# Designing a nanobody against Weissella YdaF

A tyrosine on a helix of YdaF, a protein from Weissella, is touched by all three binding loops (CDRs) of the starting nanobody. Around it lies a site built from helices, loops and strands.

Target sequence: MGELKTRLANLTQFESERLVMRHAVETDAADMYELFHDPEVTRWIHVPVPESVAETLEYSIRRYHLADPLGKYVLIEKASGKMIGSIDIRLTEKNASAETGYVLNHDYWGAGYMTEALKAVIRVGFEQLGLHRIESYHAPANAASGRVMQRAGMTYEGRLRDYERLPNGTFVDSNVYSILKTEYDH

Starting nanobody: QVQLVESGGGLVQPGGSLRLSCAASGFTFSDYYMYWVRQAPGKGPEWLSHMSPDGKYTKYTDSVKGRFTISRDNAKNTLYLQMNSLKPDDTAVYYCVAVSIFGRGSDYWGQGTQVTVSS

This is the structural model for those sequences.
Amino acid sequence: MGELKTRLANLTQFESERLVMRHAVETDAADMYELFHDPEVTRWIHVPVPESVAETLEYSIRRYHLADPLGKYVLIEKASGKMIGSIDIRLTEKNASAETGYVLNHDYWGAGYMTEALKAVIRVGFEQLGLHRIESYHAPANAASGRVMQRAGMTYEGRLRDYERLPNGTFVDSNVYSILKTEYDH
Amino acid sequence: QVQLVESGGGLVQPGGSLRLSCAASGFTFSDYYMYWVRQAPGKGPEWLSHMSPDGKYTKYTDSVKGRFTISRDNAKNTLYLQMNSLKPDDTAVYYCVAVSIFGRGSDYWGQGTQVTVSS
């Protein structure tokens, strides 16, 4: 009886000042291709990089987002209607906790969008899902991602050595940030 | 119960060819991107190539482009790497990797097969 999972399944859309977070649709394919075709974006993301909109539609949207939309959201800029990024919520139900990860279109960096989206996930995670803890990880060399987590009010917990084995075979460290419900309420 | 088993490695002279196979079992092979990765003695691992689940989309690292060809047979649950114009620098253990589109924590690795290019 996964009450957290049920609440997450019912959270089909939420908003921030400038963004709508919703599940992906097939018409997002071109914007999603643009997002992942950019080497500045994919430097820190170690998944297959699509070579076309058609590949993006089939594997990123249909086989990933649409096949299992639970906790997976795209970021829609309200002013333009453009899909400019993604953010997710991955539950550990027994601990009332979640991990969140995110990516943003390179042209939209430096304007506070990712911090805004992360704050929105923190808000819905505590207020609507009833989570106790939310955590996120970043490569130590990706300092900008760490600053996003700090600006969202998360606390640095440490550097995990050889925490991730990438598909290219490389082992890499991860920095861990988290925020607790008790911290959020204050 | 997931297995990826590479085969077809061996000793070959410079300029020669080898065809590697990777037999998969214990998971739905046709749902995965498949990678070839190699690791030479004393060096870090190197991604060589990958192929989409349906075989339609491929990508290669520059050092093997034009010499190596990735392919898959989803009916046989098998990944292949045709390696032509082999060089001593191609000497390494070659691994197949099944990579999930869901990201980290979902990848499966084979045990590797040795390729040695020497005169």
């Amino acid at each position: 009886m996964g009450e957290l999972k049920t609440r997450l399944a019912n959270l089909t859309q939420f908003e921030s000042e400038r963004l709508v977070m919703r599940h992906a649709v097939e018409t997002d394919a071109a914007d999603m291709y643009e997002l992942f075709h950019d080497p500045e974006v994919t430097r820190w993301i170690h998944v297959p990089v699509p070579e076309s909109v058609a590949e993006t539609l089939e594997y990123s949207i249909r086989r990933y987002h649409l096949a299992d939309p639970l906790g997976k959201y795209v970021l829609i800029e309200k002013a333009s209607g453009k899909m400019i990024g993604s953010i997710d919520i991955r539950l550990t139900e027994k601990n009332a906790s979640a991990e969140t990860g995110y990516v943003l279109n390179h042209d939209y960096w430096g304007a506070g969008y990712m911090t805004e989206a992360l704050k929105a996930v923190i808000r819905v995670g505590f207020e609507q899902l009833g989570l106790h803890r939310i955590e996120s990880y970043h490569a130590p060399a990706n300092a900008a991602s760490g600053r996003v987590m700090q600006r969202a009010g998360m606390t640095y917990e440490g550097r995990l050595r050889d925490y991730e084995r990438l598909p290219n075979g490389t082992f890499v460290d991860s920095n861990v940030y988290s925020i607790l419900k008790t911290e959020y309420d204050h | 119960q997931v297995q990826l088993v590479e085969s077809g490695g061996g000793l070959v002279q410079p300029g020669g060819s080898l065809r590697l196979s990777c037999a998969a079992s214990g998971f739905t092979f046709s749902d995965y991107y498949m990678y070839w990765v190699r690791q030479a003695p004393g060096k870090g691992p190197e991604w060589l190539s990958h192929m989409s689940p349906d075989g339609k989309y491929t990508k290669y690292t520059d050092s093997v482009k034009g010499r190596f060809t990735i392919s898959r047979d989803n009916a046989k649950n098998t990944l292949y790497l045709q390696m032509n114009s082999l060089k001593p620098d191609d000497t390494a253990v070659y691994y197949c990797v099944a990579v999930s589109i869901f990201g980290r924590g979902s990848d499966y690795w084979g045990q590797g097969t040795q390729v040695t290019v020497s005169s």

That tyrosine is the target's Tyr59. Numbering runs sequentially along each chain, not by an antibody scheme, and all substitutions are in the binder. Every structure and outcome here is computed, and nothing has been measured in a laboratory.

## 1. Ile101Tyr and Gly103Leu

Problem: In CDR3, Ile101 packs against the target's Tyr59, Arg63 and Tyr64, while Gly103 grazes its Val47. Do Ile101Tyr and Gly103Leu reduce predicted affinity?

Solution: No, predicted affinity increases, and this mutant becomes the running best. Tyr101 rests on the target's Val47 and Ser60 and hydrogen-bonds to the latter, while Leu103 only brushes its Tyr64. A ring with a hydroxyl plausibly suits this partly polar spot, though either substitution could be responsible.

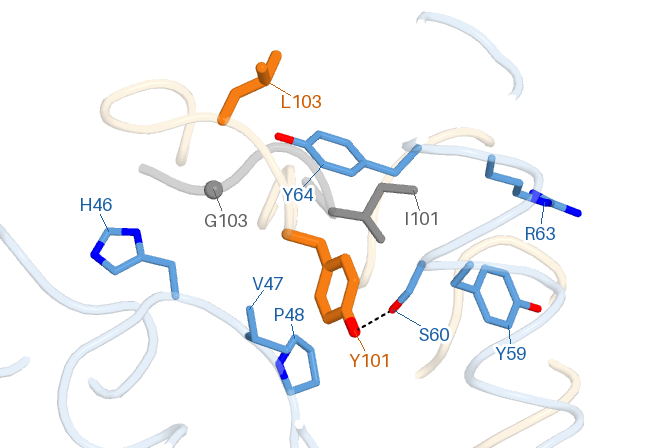
Ile101Tyr and Gly103Leu near the target's Val47, Ser60 and Tyr64, with old side chains gray, new ones orange and target residues blue. Only one of the repeated predictions is pictured each time, with dashes for its possible hydrogen bonds; some don't hold up in repeat predictions, and the text doesn't count them.

## 2. Phe102Arg and Asp107Ser

Problem: In CDR3, Phe102 lies against the target's Tyr64, and Asp107 hydrogen-bonds to its His46. Do Phe102Arg and Asp107Ser make a weaker binder in the model?

Solution: No, a far stronger one is predicted, and both are carried forward. Ser107 hydrogen-bonds to the target's Arg165 backbone and touches its Pro167. Arg102 meets the target's Arg90 despite their like charges, and the binder's Leu103 now reaches the target's Phe36. A better-seated loop may explain the gain.

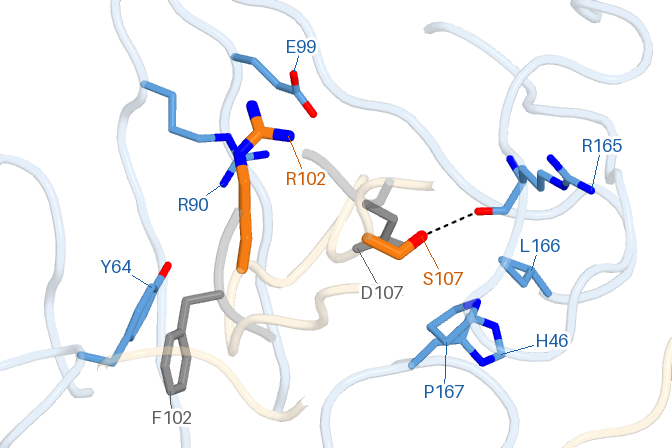
Phe102Arg and Asp107Ser with the target's Tyr64, Arg90, Arg165 and Pro167.

## 3. Ser52Trp and Arg104Gly

Problem: Ser52 in CDR2 touches the target's Tyr59. Arg104 in CDR3 forms a salt bridge with the target's Glu99 and packs against its Tyr137. Can the Ser52Trp, Arg104Gly mutant be expected to out-bind the running best?

Solution: No, it is predicted to fall far short. Trp52 contacts the target's Pro48, Tyr59 and Glu55, but the binder's Tyr33 loses hold of the last two. Gly104 cannot form the salt bridge. Crowding, the missing charge or both may be responsible.

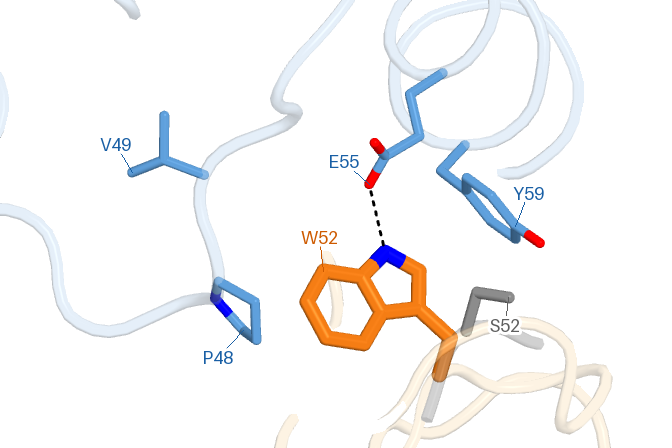
Ser52Trp with the target's Pro48, Glu55 and Tyr59.

## 4. Tyr35Lys and Pro53Leu

Problem: Tyr35 in CDR1 rests on the target's Pro167, and Pro53 in CDR2 on its Tyr59. Is the Tyr35Lys, Pro53Leu mutant predicted to be a poorer binder than the running best?

Solution: Yes, the prediction is much poorer. Lys35 scarcely reaches Pro167. Leu53 adds contact with the target's Arg63, but the binder's Asp54 loses its salt bridge there. Lysine may be a poor partner for a nonpolar ring, and removing proline may loosen CDR2.

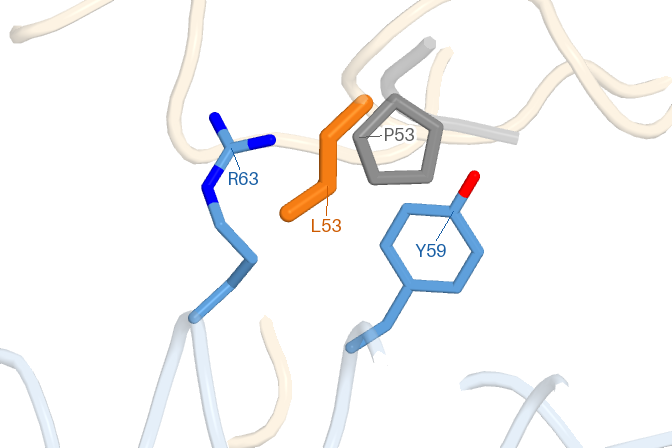
Pro53Leu with the target's Tyr59 and Arg63.

## 5. Tyr57Gln and Arg102Glu

Problem: Tyr57 in CDR2 packs against the target's Glu55 and Tyr59, and Arg102 lies beside its Arg90. Do Tyr57Gln and Arg102Glu lower modelled affinity?

Solution: No, modelled affinity seems steady, and the running best stands. Gln57 hydrogen-bonds to Glu55 but leaves Tyr59. Glu102 settles on the target's Tyr64 instead of pairing with Arg90. Position 102 appears to accept either charge, unless the two substitutions offset each other.

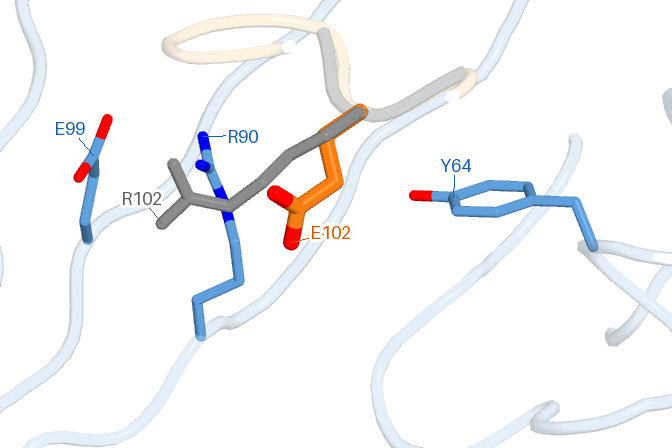
Arg102Glu with the target's Tyr64, Arg90 and Glu99.

## 6. Asp54Glu and Tyr57Trp

Problem: In CDR2, Asp54 hydrogen-bonds to the target's Tyr59 and pairs with its Arg63, while Tyr57 covers its Glu55 and Tyr59. Are Asp54Glu and Tyr57Trp predicted to weaken binding?

Solution: Yes, predicted binding is weaker. Glu54 keeps both polar links but no longer packs closely, and Trp57 extends to the target's Ala54. The binder's Tyr101 slips off the target's Val47 and Pro48, suggesting that extra bulk in CDR2 disturbs the fit elsewhere.

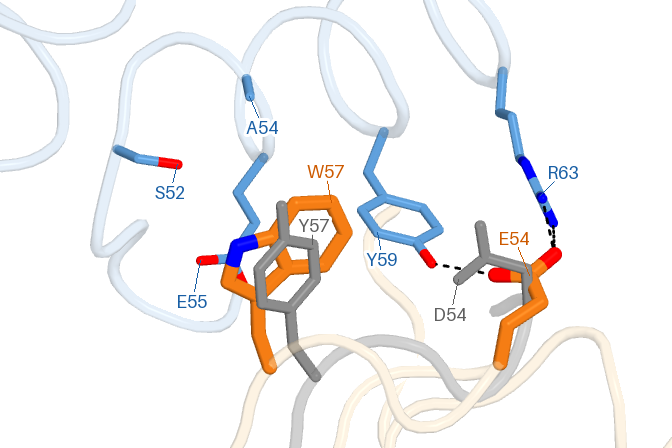
Asp54Glu and Tyr57Trp with the target's Ala54, Glu55, Tyr59 and Arg63.

## 7. Tyr101Arg and Leu103Gln

Problem: The binder's Tyr101 spans the target's Val47, Pro48, Tyr59, Ser60 and Tyr64. Leu103 nestles against the target's Phe36, Tyr102 and Val103. Can the Tyr101Arg, Leu103Gln mutant out-bind the running best in the model?

Solution: No, its predicted binding falls short. Of those partners, Arg101 keeps only Tyr59 and Tyr64. Gln103 hydrogen-bonds to the target's Tyr102 backbone but leaves Phe36 and Val103. Polar side chains probably cover these largely hydrophobic patches less well.

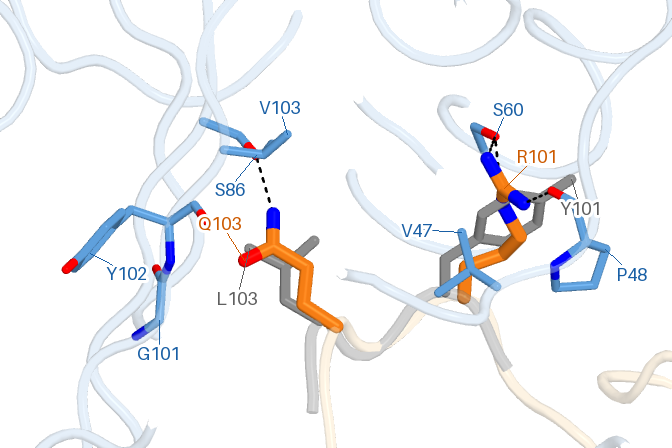
Tyr101Arg and Leu103Gln with the target's Val47, Pro48, Tyr102 and Val103.

## 8. Tyr33Arg and Arg102Tyr

Problem: Tyr33 in CDR1 packs against the target's Pro48 and Tyr59 and hydrogen-bonds to its Glu55. Arg102 touches the target's Arg90. Is the Tyr33Arg, Arg102Tyr mutant expected to bind more poorly than the running best?

Solution: Yes, predicted binding is far poorer. Arg33 gains a salt bridge to Glu55 and a hydrogen bond to the target's Val49 backbone, but abandons Tyr59. The binder's new Tyr102 lies on the target's Tyr64. Ring packing at 33 may be worth more than the polar links, though position 102 could also contribute.

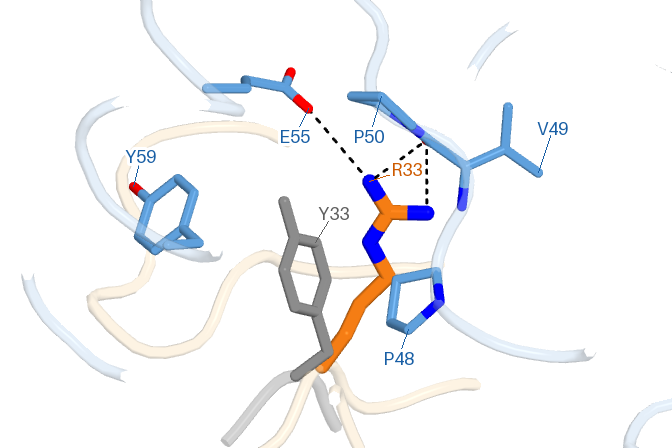
Tyr33Arg with the target's Pro48, Val49, Glu55 and Tyr59.

## 9. Asp31Gln and Leu103Pro

Problem: Asp31 in CDR1 grazes the target's Arg63, and Leu103 contacts the target's Phe36, Tyr102 and Val103. Do Asp31Gln and Leu103Pro reduce computed affinity?

Solution: No, computed affinity holds about level, and neither is kept. Gln31 packs against Arg63, while Pro103 shifts to the target's Asp88 and Gly101. These contacts may compensate for the lost leucine packing.

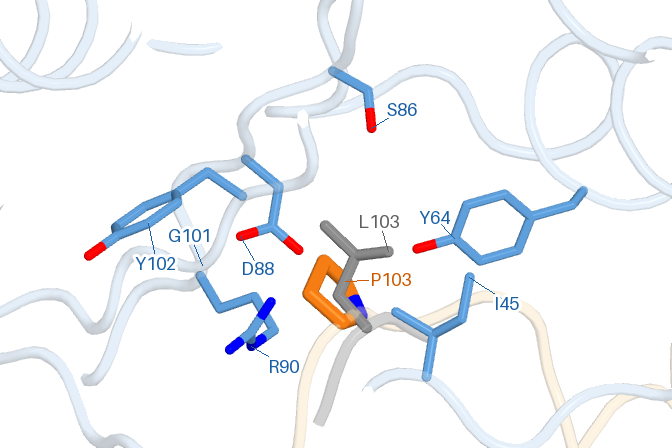
Leu103Pro with the target's Asp88, Gly101 and Tyr102.

## 10. Lys59Asn and Tyr101Val

Problem: Lys59 in CDR2 forms a salt bridge with the target's Glu51, and Tyr101 stretches from the target's Val47 to its Tyr64. Do Lys59Asn and Tyr101Val make a weaker binder in the model?

Solution: Yes, a weaker one is predicted. Asn59 offers Glu51 only a hydrogen bond, and Val101 retains only Tyr64. Valine seems too short to span the patch, and the lost charge pair may add to the cost.

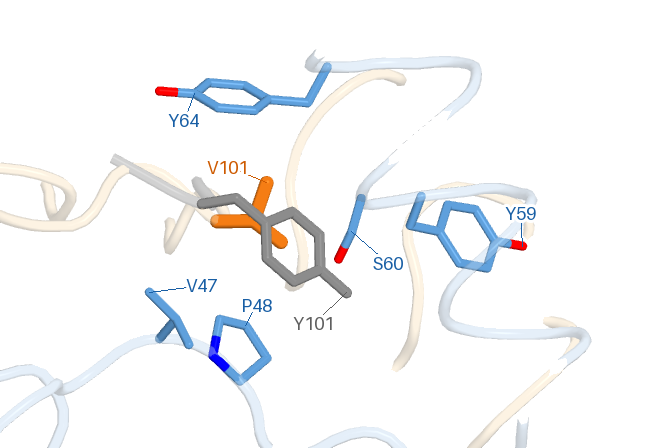
Tyr101Val with the target's Val47, Pro48, Tyr59 and Tyr64.

## 11. Tyr101Pro and Leu103Gly

Problem: Tyr101 lies between the target's Pro48 loop and Tyr59 helix, and Leu103 reaches its Phe36. Can the Tyr101Pro, Leu103Gly mutant be expected to out-bind the running best?

Solution: No, it falls far short in the prediction. Both new residues merely skim the target's Val47 and Tyr64, with Pro101 also brushing its Tyr59. Removing both large side chains probably leaves CDR3 with little grip.

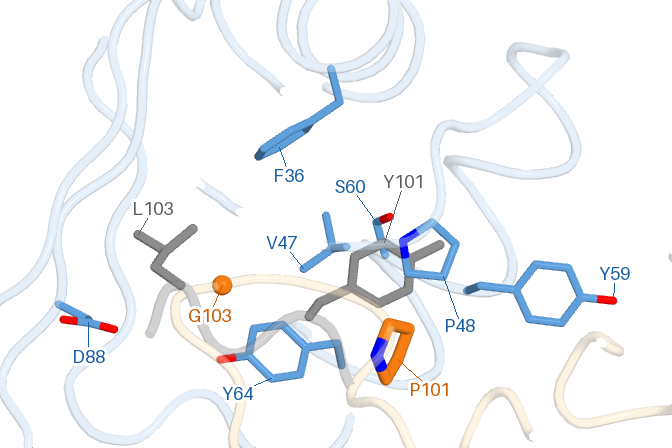
Tyr101Pro and Leu103Gly with the target's Phe36, Val47, Tyr59 and Tyr64.

## 12. Val99Pro and Tyr101Asn

Problem: Val99 in CDR3 touches the target's Pro48 and Pro167, and Tyr101 covers the neighboring patch around the target's Val47 and Tyr64. Is the Val99Pro, Tyr101Asn mutant a poorer predicted binder than the running best?

Solution: Yes, predicted binding is much poorer. Pro99 keeps both proline contacts, but Asn101 hardly reaches Val47 or Tyr64. The missing ring is a likely cause, although proline could also strain the loop.

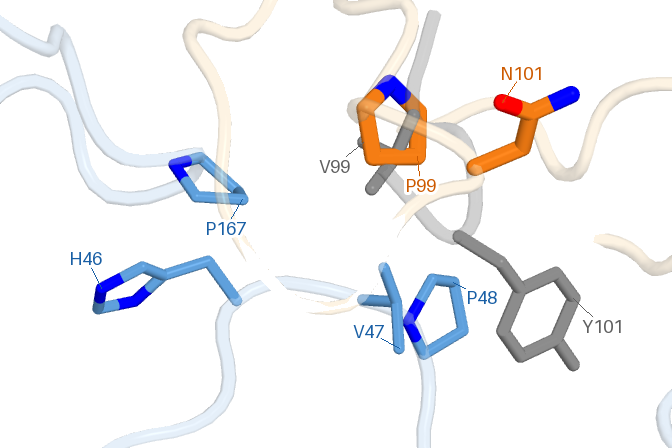
Val99Pro and Tyr101Asn with the target's Val47, Pro48 and Pro167, the old binder laid onto the new pose.

## 13. Asp31Asn and Tyr33Phe

Problem: Asp31 lightly touches the target's Arg63. Tyr33 rests on the target's Pro48 and Tyr59 and hydrogen-bonds to its Glu55. Do Asp31Asn and Tyr33Phe reduce predicted affinity?

Solution: No, predicted affinity rises, giving a new running best. Asn31 packs against Arg63 and hydrogen-bonds to its backbone. Phe33 keeps the ring contacts without the Glu55 bond, so the hydroxyl appears dispensable. The binder's Tyr101 also gains a hydrogen bond to the Pro48 backbone.

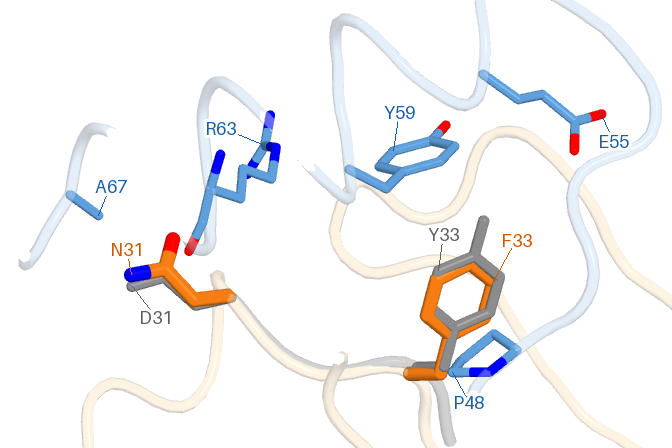
Asp31Asn and Tyr33Phe with the target's Pro48, Glu55, Tyr59 and Arg63.

## 14. Tyr35Phe and Leu103Asp

Problem: Tyr35 now only skims the target's Pro48 and Pro167, while Leu103 sits against the target's Phe36, Tyr102 and Val103. Are Tyr35Phe and Leu103Asp predicted to weaken binding?

Solution: Yes, modelled binding is far weaker. Phe35 packs against both prolines. Asp103 hydrogen-bonds to the target's Ser86 but keeps only Val103 of its former partners. Placing a charge in this hydrophobic patch is probably costly, though its effect is not isolated.

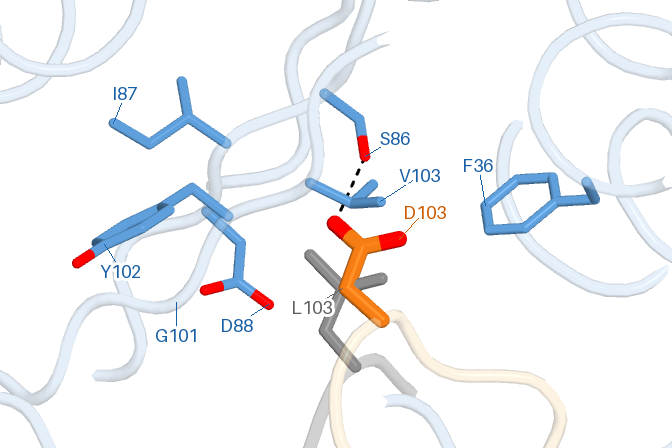
Leu103Asp with the target's Phe36, Ser86, Tyr102 and Val103.

## 15. Leu103Gly and Ser107Asp

Problem: Leu103 occupies the patch by the target's Phe36. Ser107 hydrogen-bonds to the target's Arg165 backbone and touches its Pro167. Can the Leu103Gly, Ser107Asp mutant out-bind the running best in the model?

Solution: No, it is predicted to fall far short. With these starting residues restored, Gly103 makes no lasting contact and Asp107 only grazes Arg165 and Pro167. CDR3 appears to lose two anchors at once.

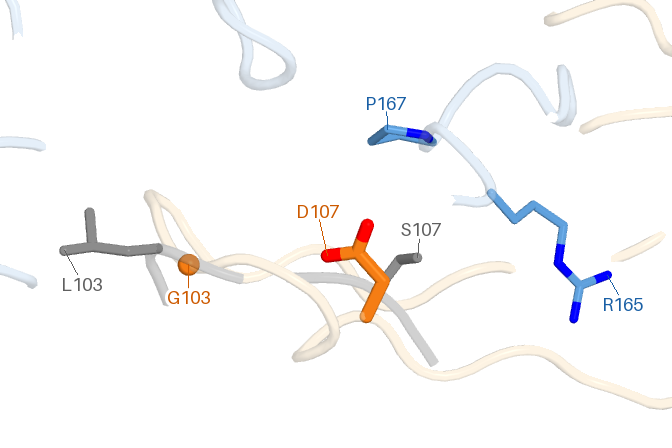
Leu103Gly and Ser107Asp with the target's Arg165 and Pro167, the old binder laid onto the new pose.

## What YdaF wants from a binder

The best design is mutant 13, carrying Asp31Asn, Tyr33Phe, Ile101Tyr, Phe102Arg, Gly103Leu and Asp107Ser. Its interface is modelled with confidence, and it is predicted to bind far better than the starting nanobody.

Final sequence: QVQLVESGGGLVQPGGSLRLSCAASGFTFSNYFMYWVRQAPGKGPEWLSHMSPDGKYTKYTDSVKGRFTISRDNAKNTLYLQMNSLKPDDTAVYYCVAVSYRLRGSSYWGQGTQVTVSS

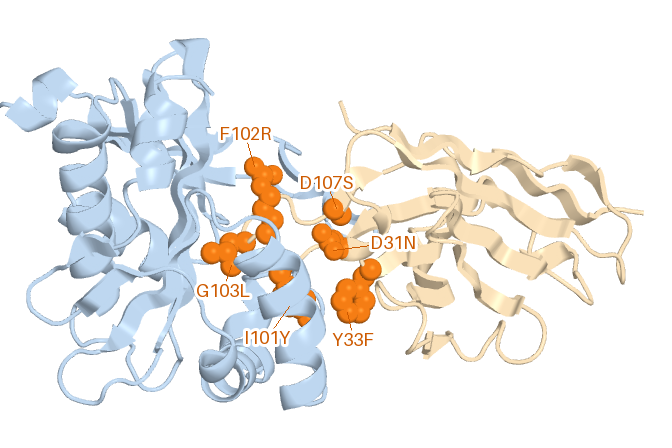
The final complex, with the target pale blue, the binder pale orange and side chains that differ from the start as orange spheres.

Because substitutions came in pairs, lessons about single positions are inferences. The predictions favor aromatic rings around the target's Pro48 and Tyr59, supplied by the binder's Phe33 and Tyr101. They favor leucine at binder position 103, against the target's Phe36, Tyr102 and Val103, although a mutant with proline there ties.

Polar contacts complete the favored interface: the binder's Asn31 and Ser107 bond to the target's backbone at Arg63 and Arg165, and its Arg104 pairs with the target's Glu99. Binder position 102 seems tolerant of either charge.

The predictions argue against replacing the binder's Tyr101 with small or charged residues, putting glycine or polar side chains at 103, placing positive charges at 33 or 35, and adding bulk to CDR2. New hydrogen bonds and salt bridges seldom appear to repay lost packing on this surface.